The target was the DUF3870 domain-containing protein from Clostridia, with the sequence: MKGEGTISRTVFLAGHAVLPQGMAAKGLYEHIAIVVEIDKRYGVVIDARCTLVTDLANKVVQDLLRGYCIHDGVEEAIANVIERYHGAAKNAIIAALKDLYREYIKYKNTK

The starting design was a helical minibinder of 63 residues, with the sequence: SMLEELIAYMRQQIAELEKEGSRISLQKAKHIKKVLRRILADPDFTSDEEVESMYMILSKILQ

Co-folded model of the target and the binder:
Amino acid sequence: MKGEGTISRTVFLAGHAVLPQGMAAKGLYEHIAIVVEIDKRYGVVIDARCTLVTDLANKVVQDLLRGYCIHDGVEEAIANVIERYHGAAKNAIIAALKDLYREYIKYKNTK
Amino acid sequence: SMLEELIAYMRQQIAELEKEGSRISLQKAKHIKKVLRRILADPDFTSDEEVESMYMILSKILQ
Repeated sequence: MKGEGTISRTVFLAGHAVLPQGMAAKGLYEHIAIVVEIDKRYGVVIDARCTLVTDLANKVVQDLLRGYCIHDGVEEAIANVIERYHGAAKNAIIAALKDLYREYIKYKNTK
Repeated sequence: SMLEELIAYMRQQIAELEKEGSRISLQKAKHIKKVLRRILADPDFTSDEEVESMYMILSKILQ
């Protein structure tokens, strides 16, 4: 991250969730992470990536989040996931979005 | 001013996205409208540096 002048304008935040897999038994877990770069002033997502296996599934998450204002909460993003993403990772994506919002609130409250 | 130019640019992009009319374009327009509303309500959004940063953000949204 390079600041021009004296100000850093963005921050990276991540939300995580355990995938609902048959591998959950005995402590073997797979995780999804949603990582965003957001604007500090308004909480606008500039870029997003998730750790889903396929490029197409990752692209759906990117398209959903690019431009999204996380400060407003994640309810609208969750509604879009429910409508558009009918894959096995749907509930994990929703949980990761909720976790991302918690990280955003923690970030905003830390001084 | 640079801020007035940014606002005009944002309005133009919203109009073009709405004319295109795809689900993705309308979603982008909705996001840009919300950002514009926040800018218009923010008396501290005045510096050329902040305006230039917003052009970068819009570039990413419009991809």

The site on the target spanned strand residues, including D39, V44 and I46, and the loops carrying R9, R41, Y42 and the stretch from R66 to C69. Target helices added a polar region that included D63, D72, E76, N80 and R84. The binder faced this surface with its second and third helices and the loop between them. All structures and changes in binding described here came from computation, and none was measured. Each trial was built on, and compared with, the best design up to that point, called the parent sequence.

The first trial, E50D, shortened a glutamate in the binder's third helix that formed a salt bridge with target R41. Computed binding went up, and the mutation was kept. The aspartate paired with both R9 and R41 of the target, while binder E49 lost its bridge to R9. The shorter side chain probably held its charge where both arginines could share it.

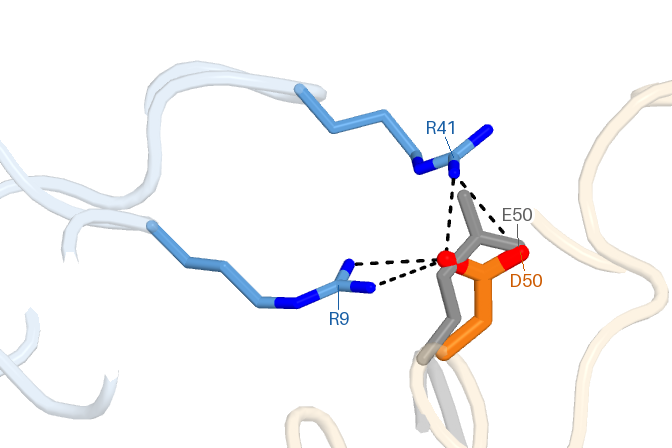
E50D beside target R9 and R41, with the old side chain in gray, the new one in orange and target residues in blue. In every panel, a dashed line is a polar contact in that particular model; the text follows the consensus of the predictions, so the two can differ.

Near the end of the same helix, I61Y put a tyrosine in place of an isoleucine that rested against target G67. Predicted binding was far weaker, and the isoleucine stayed. The variant could not be placed reliably on the target, so its contacts were unknown. Because glycine lets a neighbor come close to the backbone, there may have been too little room for an aromatic ring.

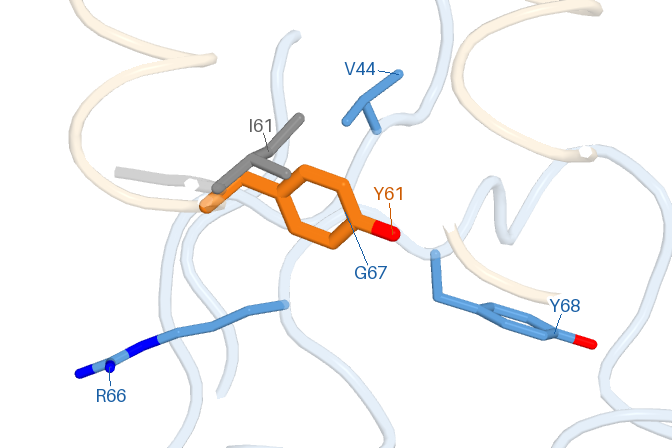
I61Y with target residues V44, R66, G67 and Y68.

The third trial, I39W, enlarged an isoleucine in the binder's second helix that lay against target Y42. The modelled interface deteriorated sharply, and the mutation was discarded. No dependable arrangement of the complex emerged, but one plausible reading was that tryptophan was too bulky for the space beside the target tyrosine.

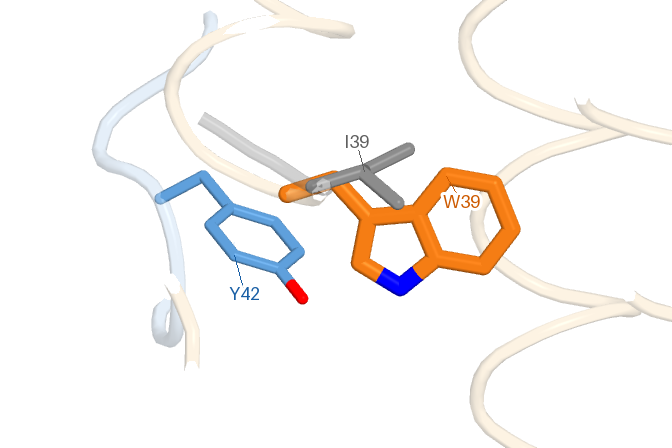
Binder mutation I39W next to target Y42.

In the binder's third helix, S53F replaced a small serine that touched target R9. The change was computed to be favorable and joined E50D in the parent sequence. The phenylalanine spread across target R9, T10, D39 and I46. In addition, binder M56 met target I46, and binder D44 gained a backbone hydrogen bond to target R41. The ring appeared to cover surface that serine could not reach.

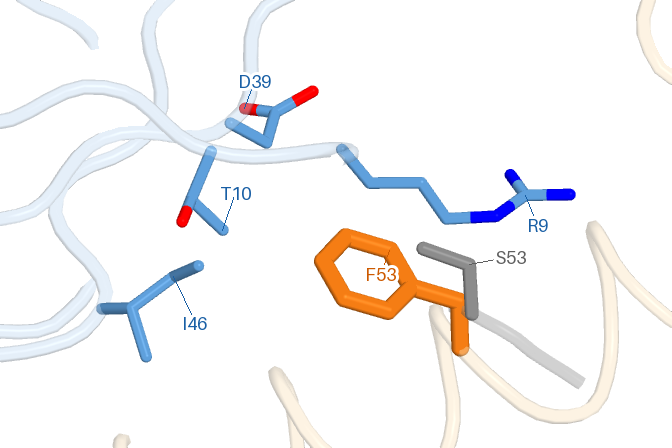
S53F among target residues R9, T10, D39 and I46.

The fifth trial, D44K, reversed the charge of the binder loop residue that made this backbone hydrogen bond to target R41. Predicted binding was essentially unchanged, so the aspartate was retained. The lysine only grazed R41, and the result suggested that neither the charge nor the hydrogen bond at this position contributed much.

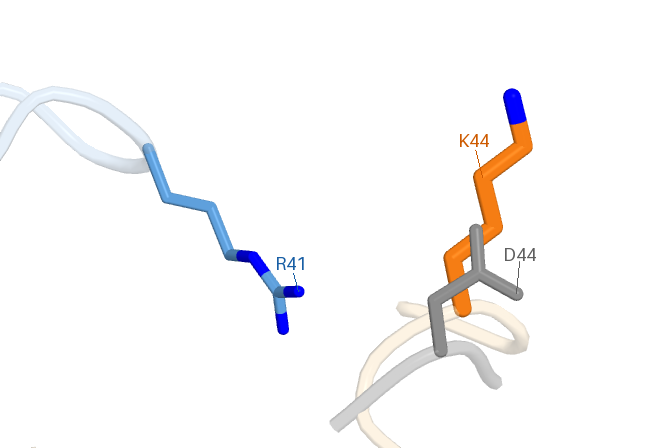
D44K in the binder loop, with target R41.

With V35E, a carboxylate was introduced in the second helix, where the binder's valine lay against target V44. Computed binding fell steeply, and the parent sequence stood. The glutamate still touched V44, but binder I39 lost target Y42 and binder D44 lost its bond to target R41. New polar contacts, from binder R23 to target E83 and from binder H31 to the target G67 backbone, did not compensate. The likely cost was stripping water from a charge set against a nonpolar partner.

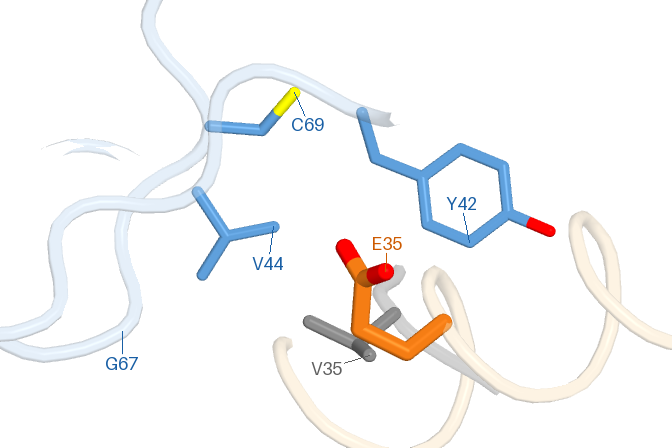
V35E with target residues Y42, V44, G67 and C69.

One helical turn away, H31T exchanged a histidine that sat on target G67 and Y68 for threonine. This was computed to be strongly unfavorable and was not kept. The threonine scarcely reached target G67 and C69, and contacts shifted along the helix: binder Q27 left target D63 for N80, binder R23 left target R84 for N80 and E83, and binder K34 lost its salt bridge to target E76. The flat histidine ring may therefore have helped to seat the whole helix.

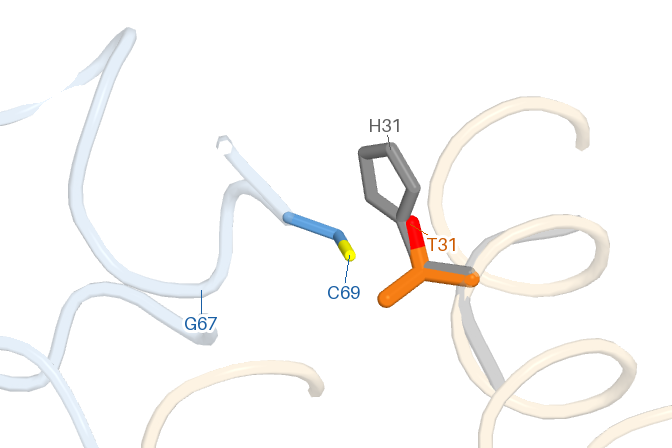
H31T near target G67 and C69, with the old binder laid onto the new pose.

The eighth trial combined R23Y and F53Y. Binder R23 lay against the like-charged target R84, and binder F53 covered target R9, T10, D39 and I46. Predicted binding was weaker, and neither mutation was retained. Binder Y23 kept the R84 contact and hydrogen-bonded to target N80, while binder Q27 lost its bond to target D63. Binder Y53 hydrogen-bonded to target D39 but no longer touched I46. The added polar bonds apparently did not repay what was lost, although the effects of the two mutations could not be separated.

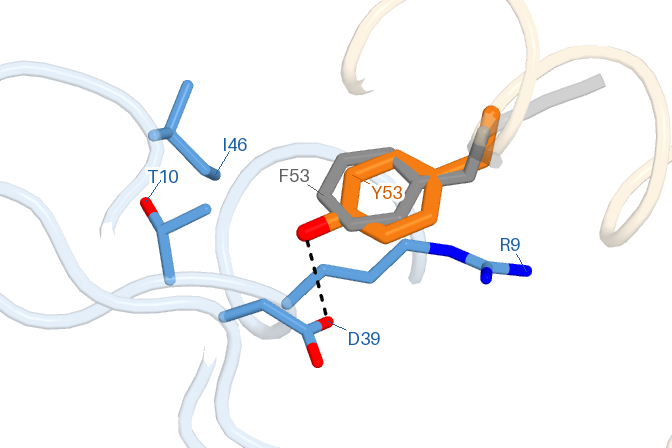
F53Y with target residues R9, T10, D39 and I46.

Next, Q27S shortened the second-helix glutamine that hydrogen-bonded to the backbone of target D63. Computed binding held about level, and the parent sequence was left as it was. The serine made no consistent contact with the target, while binder R23 gained a salt bridge to target E83. Either the glutamine's bond was worth little or the new bridge offset its loss.

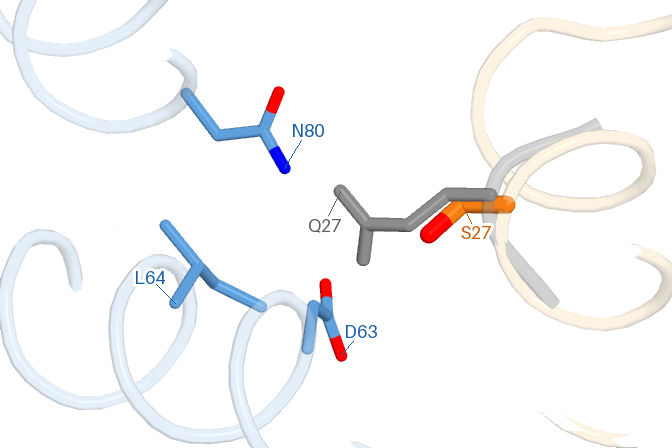
Q27S with target residues D63, L64 and N80.

The tenth trial, D42Y, altered a binder loop aspartate that formed a salt bridge with target R41 and both touched and hydrogen-bonded to target Y42. The modelled interface deteriorated severely, and the aspartate was kept. The variant's position on the target was too uncertain for contacts to be read. A large, neutral tyrosine presumably could not replace a compact carboxylate that served both target residues at once.

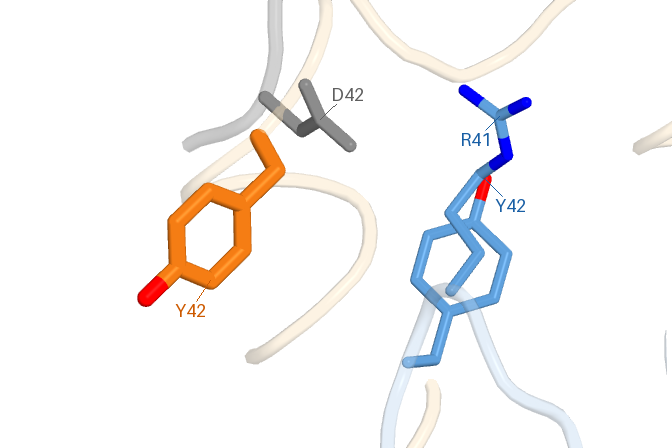
Binder mutation D42Y beside R41 and Y42 of the target.

E49W and D50Y together made two acidic residues of the third helix aromatic. In the parent sequence at this stage, binder E49 was again paired with target R9, and binder D50 with target R9 and R41. Predicted binding was much weaker, and both mutations were dropped. The tryptophan lay against R9, and the tyrosine touched both arginines and hydrogen-bonded to target D39. However, the salt bridges were gone, and binder D42 and M54 lost their packing against target Y42. The arginines seemed to favor an opposite charge here, though neither mutation was tested alone.

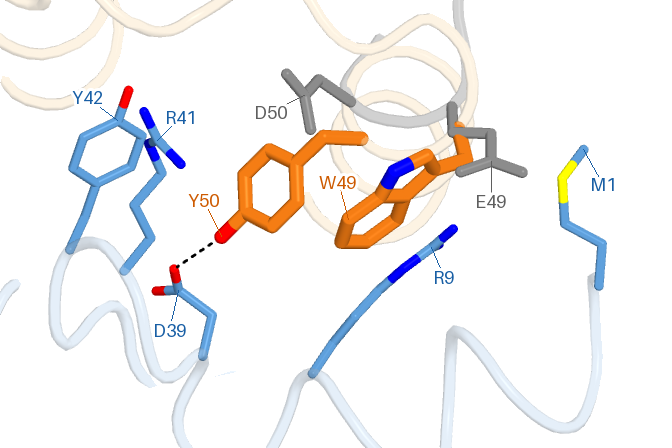
E49W and D50Y with target residues including R9, D39, R41 and Y42.

The twelfth trial, I61E, placed an acid where the binder's isoleucine met target G67. Computed binding went down, leaving the parent sequence unchanged. The glutamate touched target R66 as well as G67, but formed no salt bridge with the arginine, while binder R23 gained one with target E83. As with the earlier tyrosine, the result suggested that a compact nonpolar group suited this loop better.

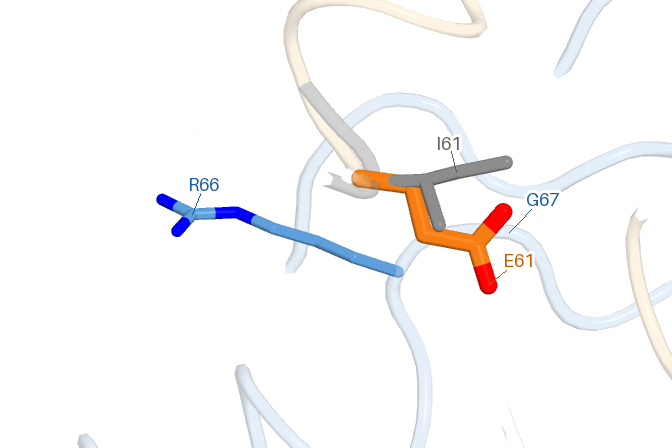
I61E beside target R66 and G67.

F53I substituted a branched aliphatic side chain for the binder ring that covered target R9, T10, D39 and I46. The mutation was computed to be unfavorable, and phenylalanine remained. Like the original serine, isoleucine reached only R9, and binder M56 lost its contact with target I46. Hydrophobicity alone thus appeared insufficient without the reach and flat face of the ring.

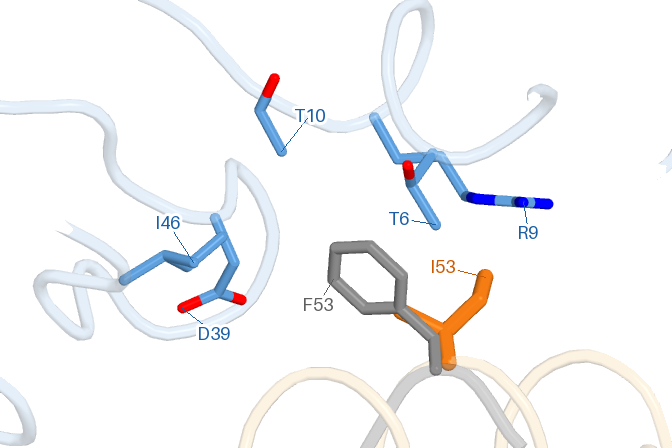
F53I with target residues T6, R9, T10, D39 and I46.

The fourteenth trial paired I24L with R38E in the second helix. Binder I24 only brushed target R84, whereas binder R38 lay against target Y42 and C69 and formed a salt bridge with D72. The modelled interface deteriorated, and the pair was set aside. The leucine reached target D63, and the glutamate kept only Y42. Binder K34 lost its bridge to target E76 and met C69, while binder R23 and K60 gained bridges to target E83 and D47, respectively. Repulsion between the new glutamate and target D72 was a plausible cause, but I24L may also have contributed.

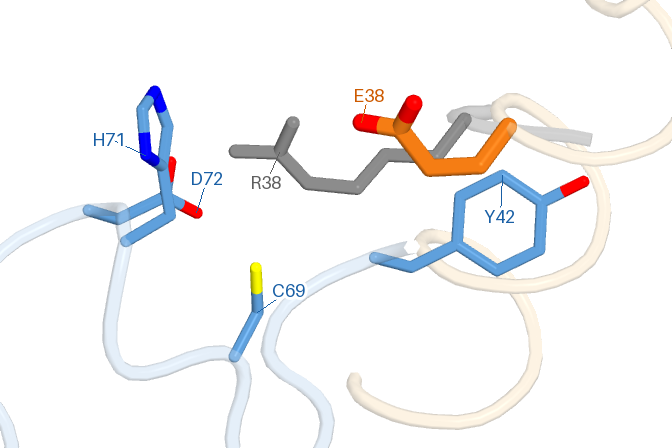
R38E with target residues Y42, C69, H71 and D72.

In the same helix, V35I and R38L were then made together, enlarging the valine on target V44 and replacing the arginine that contacted target Y42, C69 and D72. Predicted binding was stronger, and both entered the parent sequence. The isoleucine stayed on V44 and the leucine on Y42. Binder K34 and K60 shifted as they had in the preceding trial, so those shifts alone did not explain the gain. A better nonpolar fit around target V44 and Y42 probably outweighed the arginine's lost salt bridge, although neither mutation could be credited separately.

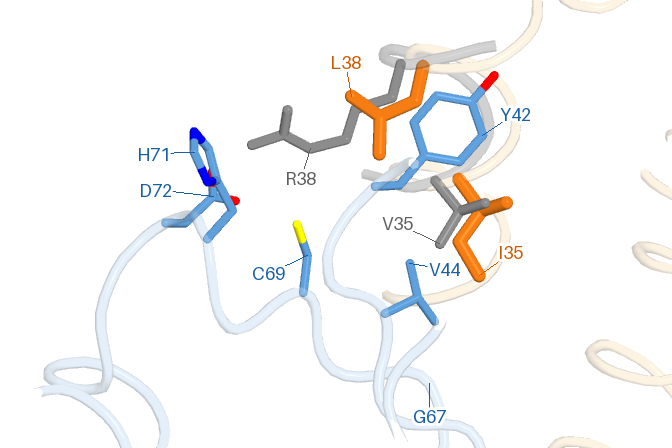
V35I and R38L with target residues Y42, V44, G67, C69, H71 and D72.

The sixteenth trial combined D42G, which removed the loop side chain engaging target R41 and Y42, with I61R, which replaced the isoleucine on target G67. Computed binding dropped sharply, and neither was carried forward. No trustworthy model of the complex was obtained. Both positions had responded poorly to earlier substitutions, so the missing carboxylate, a more flexible loop or a long, charged side chain near target R66 could each have played a part.

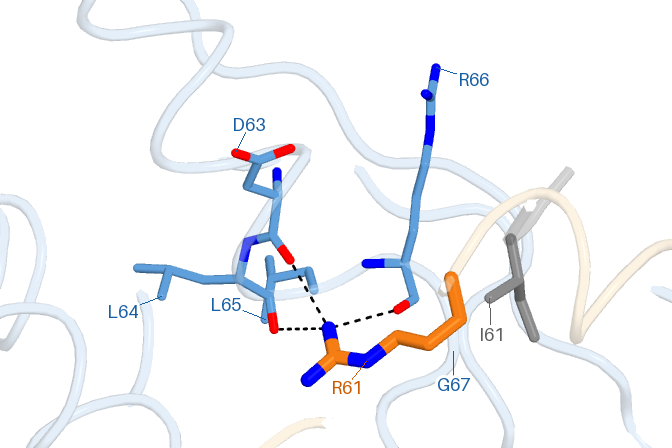
I61R with target residues D63 through G67.

Q12E and R23F changed a first-helix glutamine with no regular target contact and the binder arginine that lay against target R84. Predicted binding was about the same, and the parent sequence was retained. The glutamate likewise made no regular contact. The phenylalanine rested on target N80, E83 and R84, while binder Q27 lost its bond to target D63. Any benefit from removing the like-charge pairing was presumably small or cancelled by other changes.

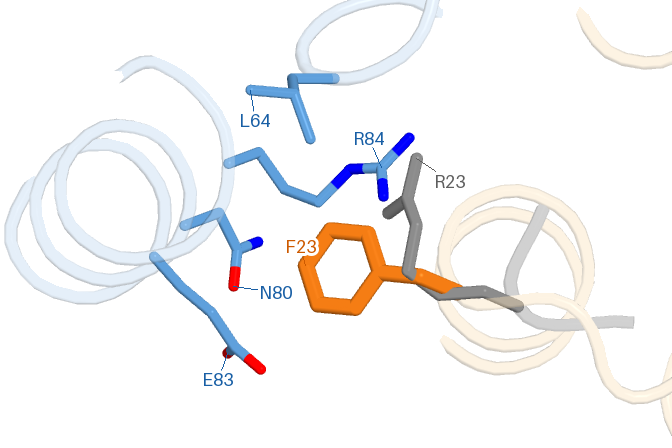
R23F with target residues L64, N80, E83 and R84.

The best design overall came from the fifteenth trial and carried V35I, R38L, E50D and S53F. Its interface was modelled with confidence, and its predicted binding was far stronger than that of the starting design. Its sequence was: SMLEELIAYMRQQIAELEKEGSRISLQKAKHIKKILRLILADPDFTSDEDVEFMYMILSKILQ

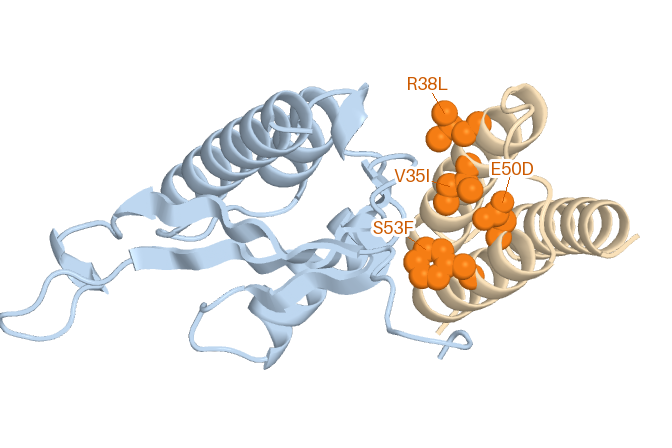
The final complex, with the target in pale blue, the binder in pale orange and the side chains that differ from the start as orange spheres.

Taken together, the predictions favored a binder with a nonpolar center and well-placed acids beside it. Binder position 53 did best with phenylalanine across target R9, T10 and D39, supported by binder M56 and I57 on target I46. Binder positions 35 and 38 did best as an aliphatic pair against target V44 and Y42. The target loop around G67 favored histidine at binder position 31 and isoleucine at 61. Short acidic side chains suited the target's basic patch, with binder D50 shared between R9 and R41, and binder D42 engaging target R41 and Y42. Binder positions 12, 23, 27 and 44 accepted some substitutions, but without computed gain.

The predictions argued against large rings at binder positions 39 and 61, acids at 35 and 61 and probably at 38, and the smaller side chains tried at 31 and 53. They also disfavored every variant that gave up the acid at binder position 42 or 50. New hydrogen bonds and salt bridges at the edge of the site did not restore computed binding once these contacts had been disturbed.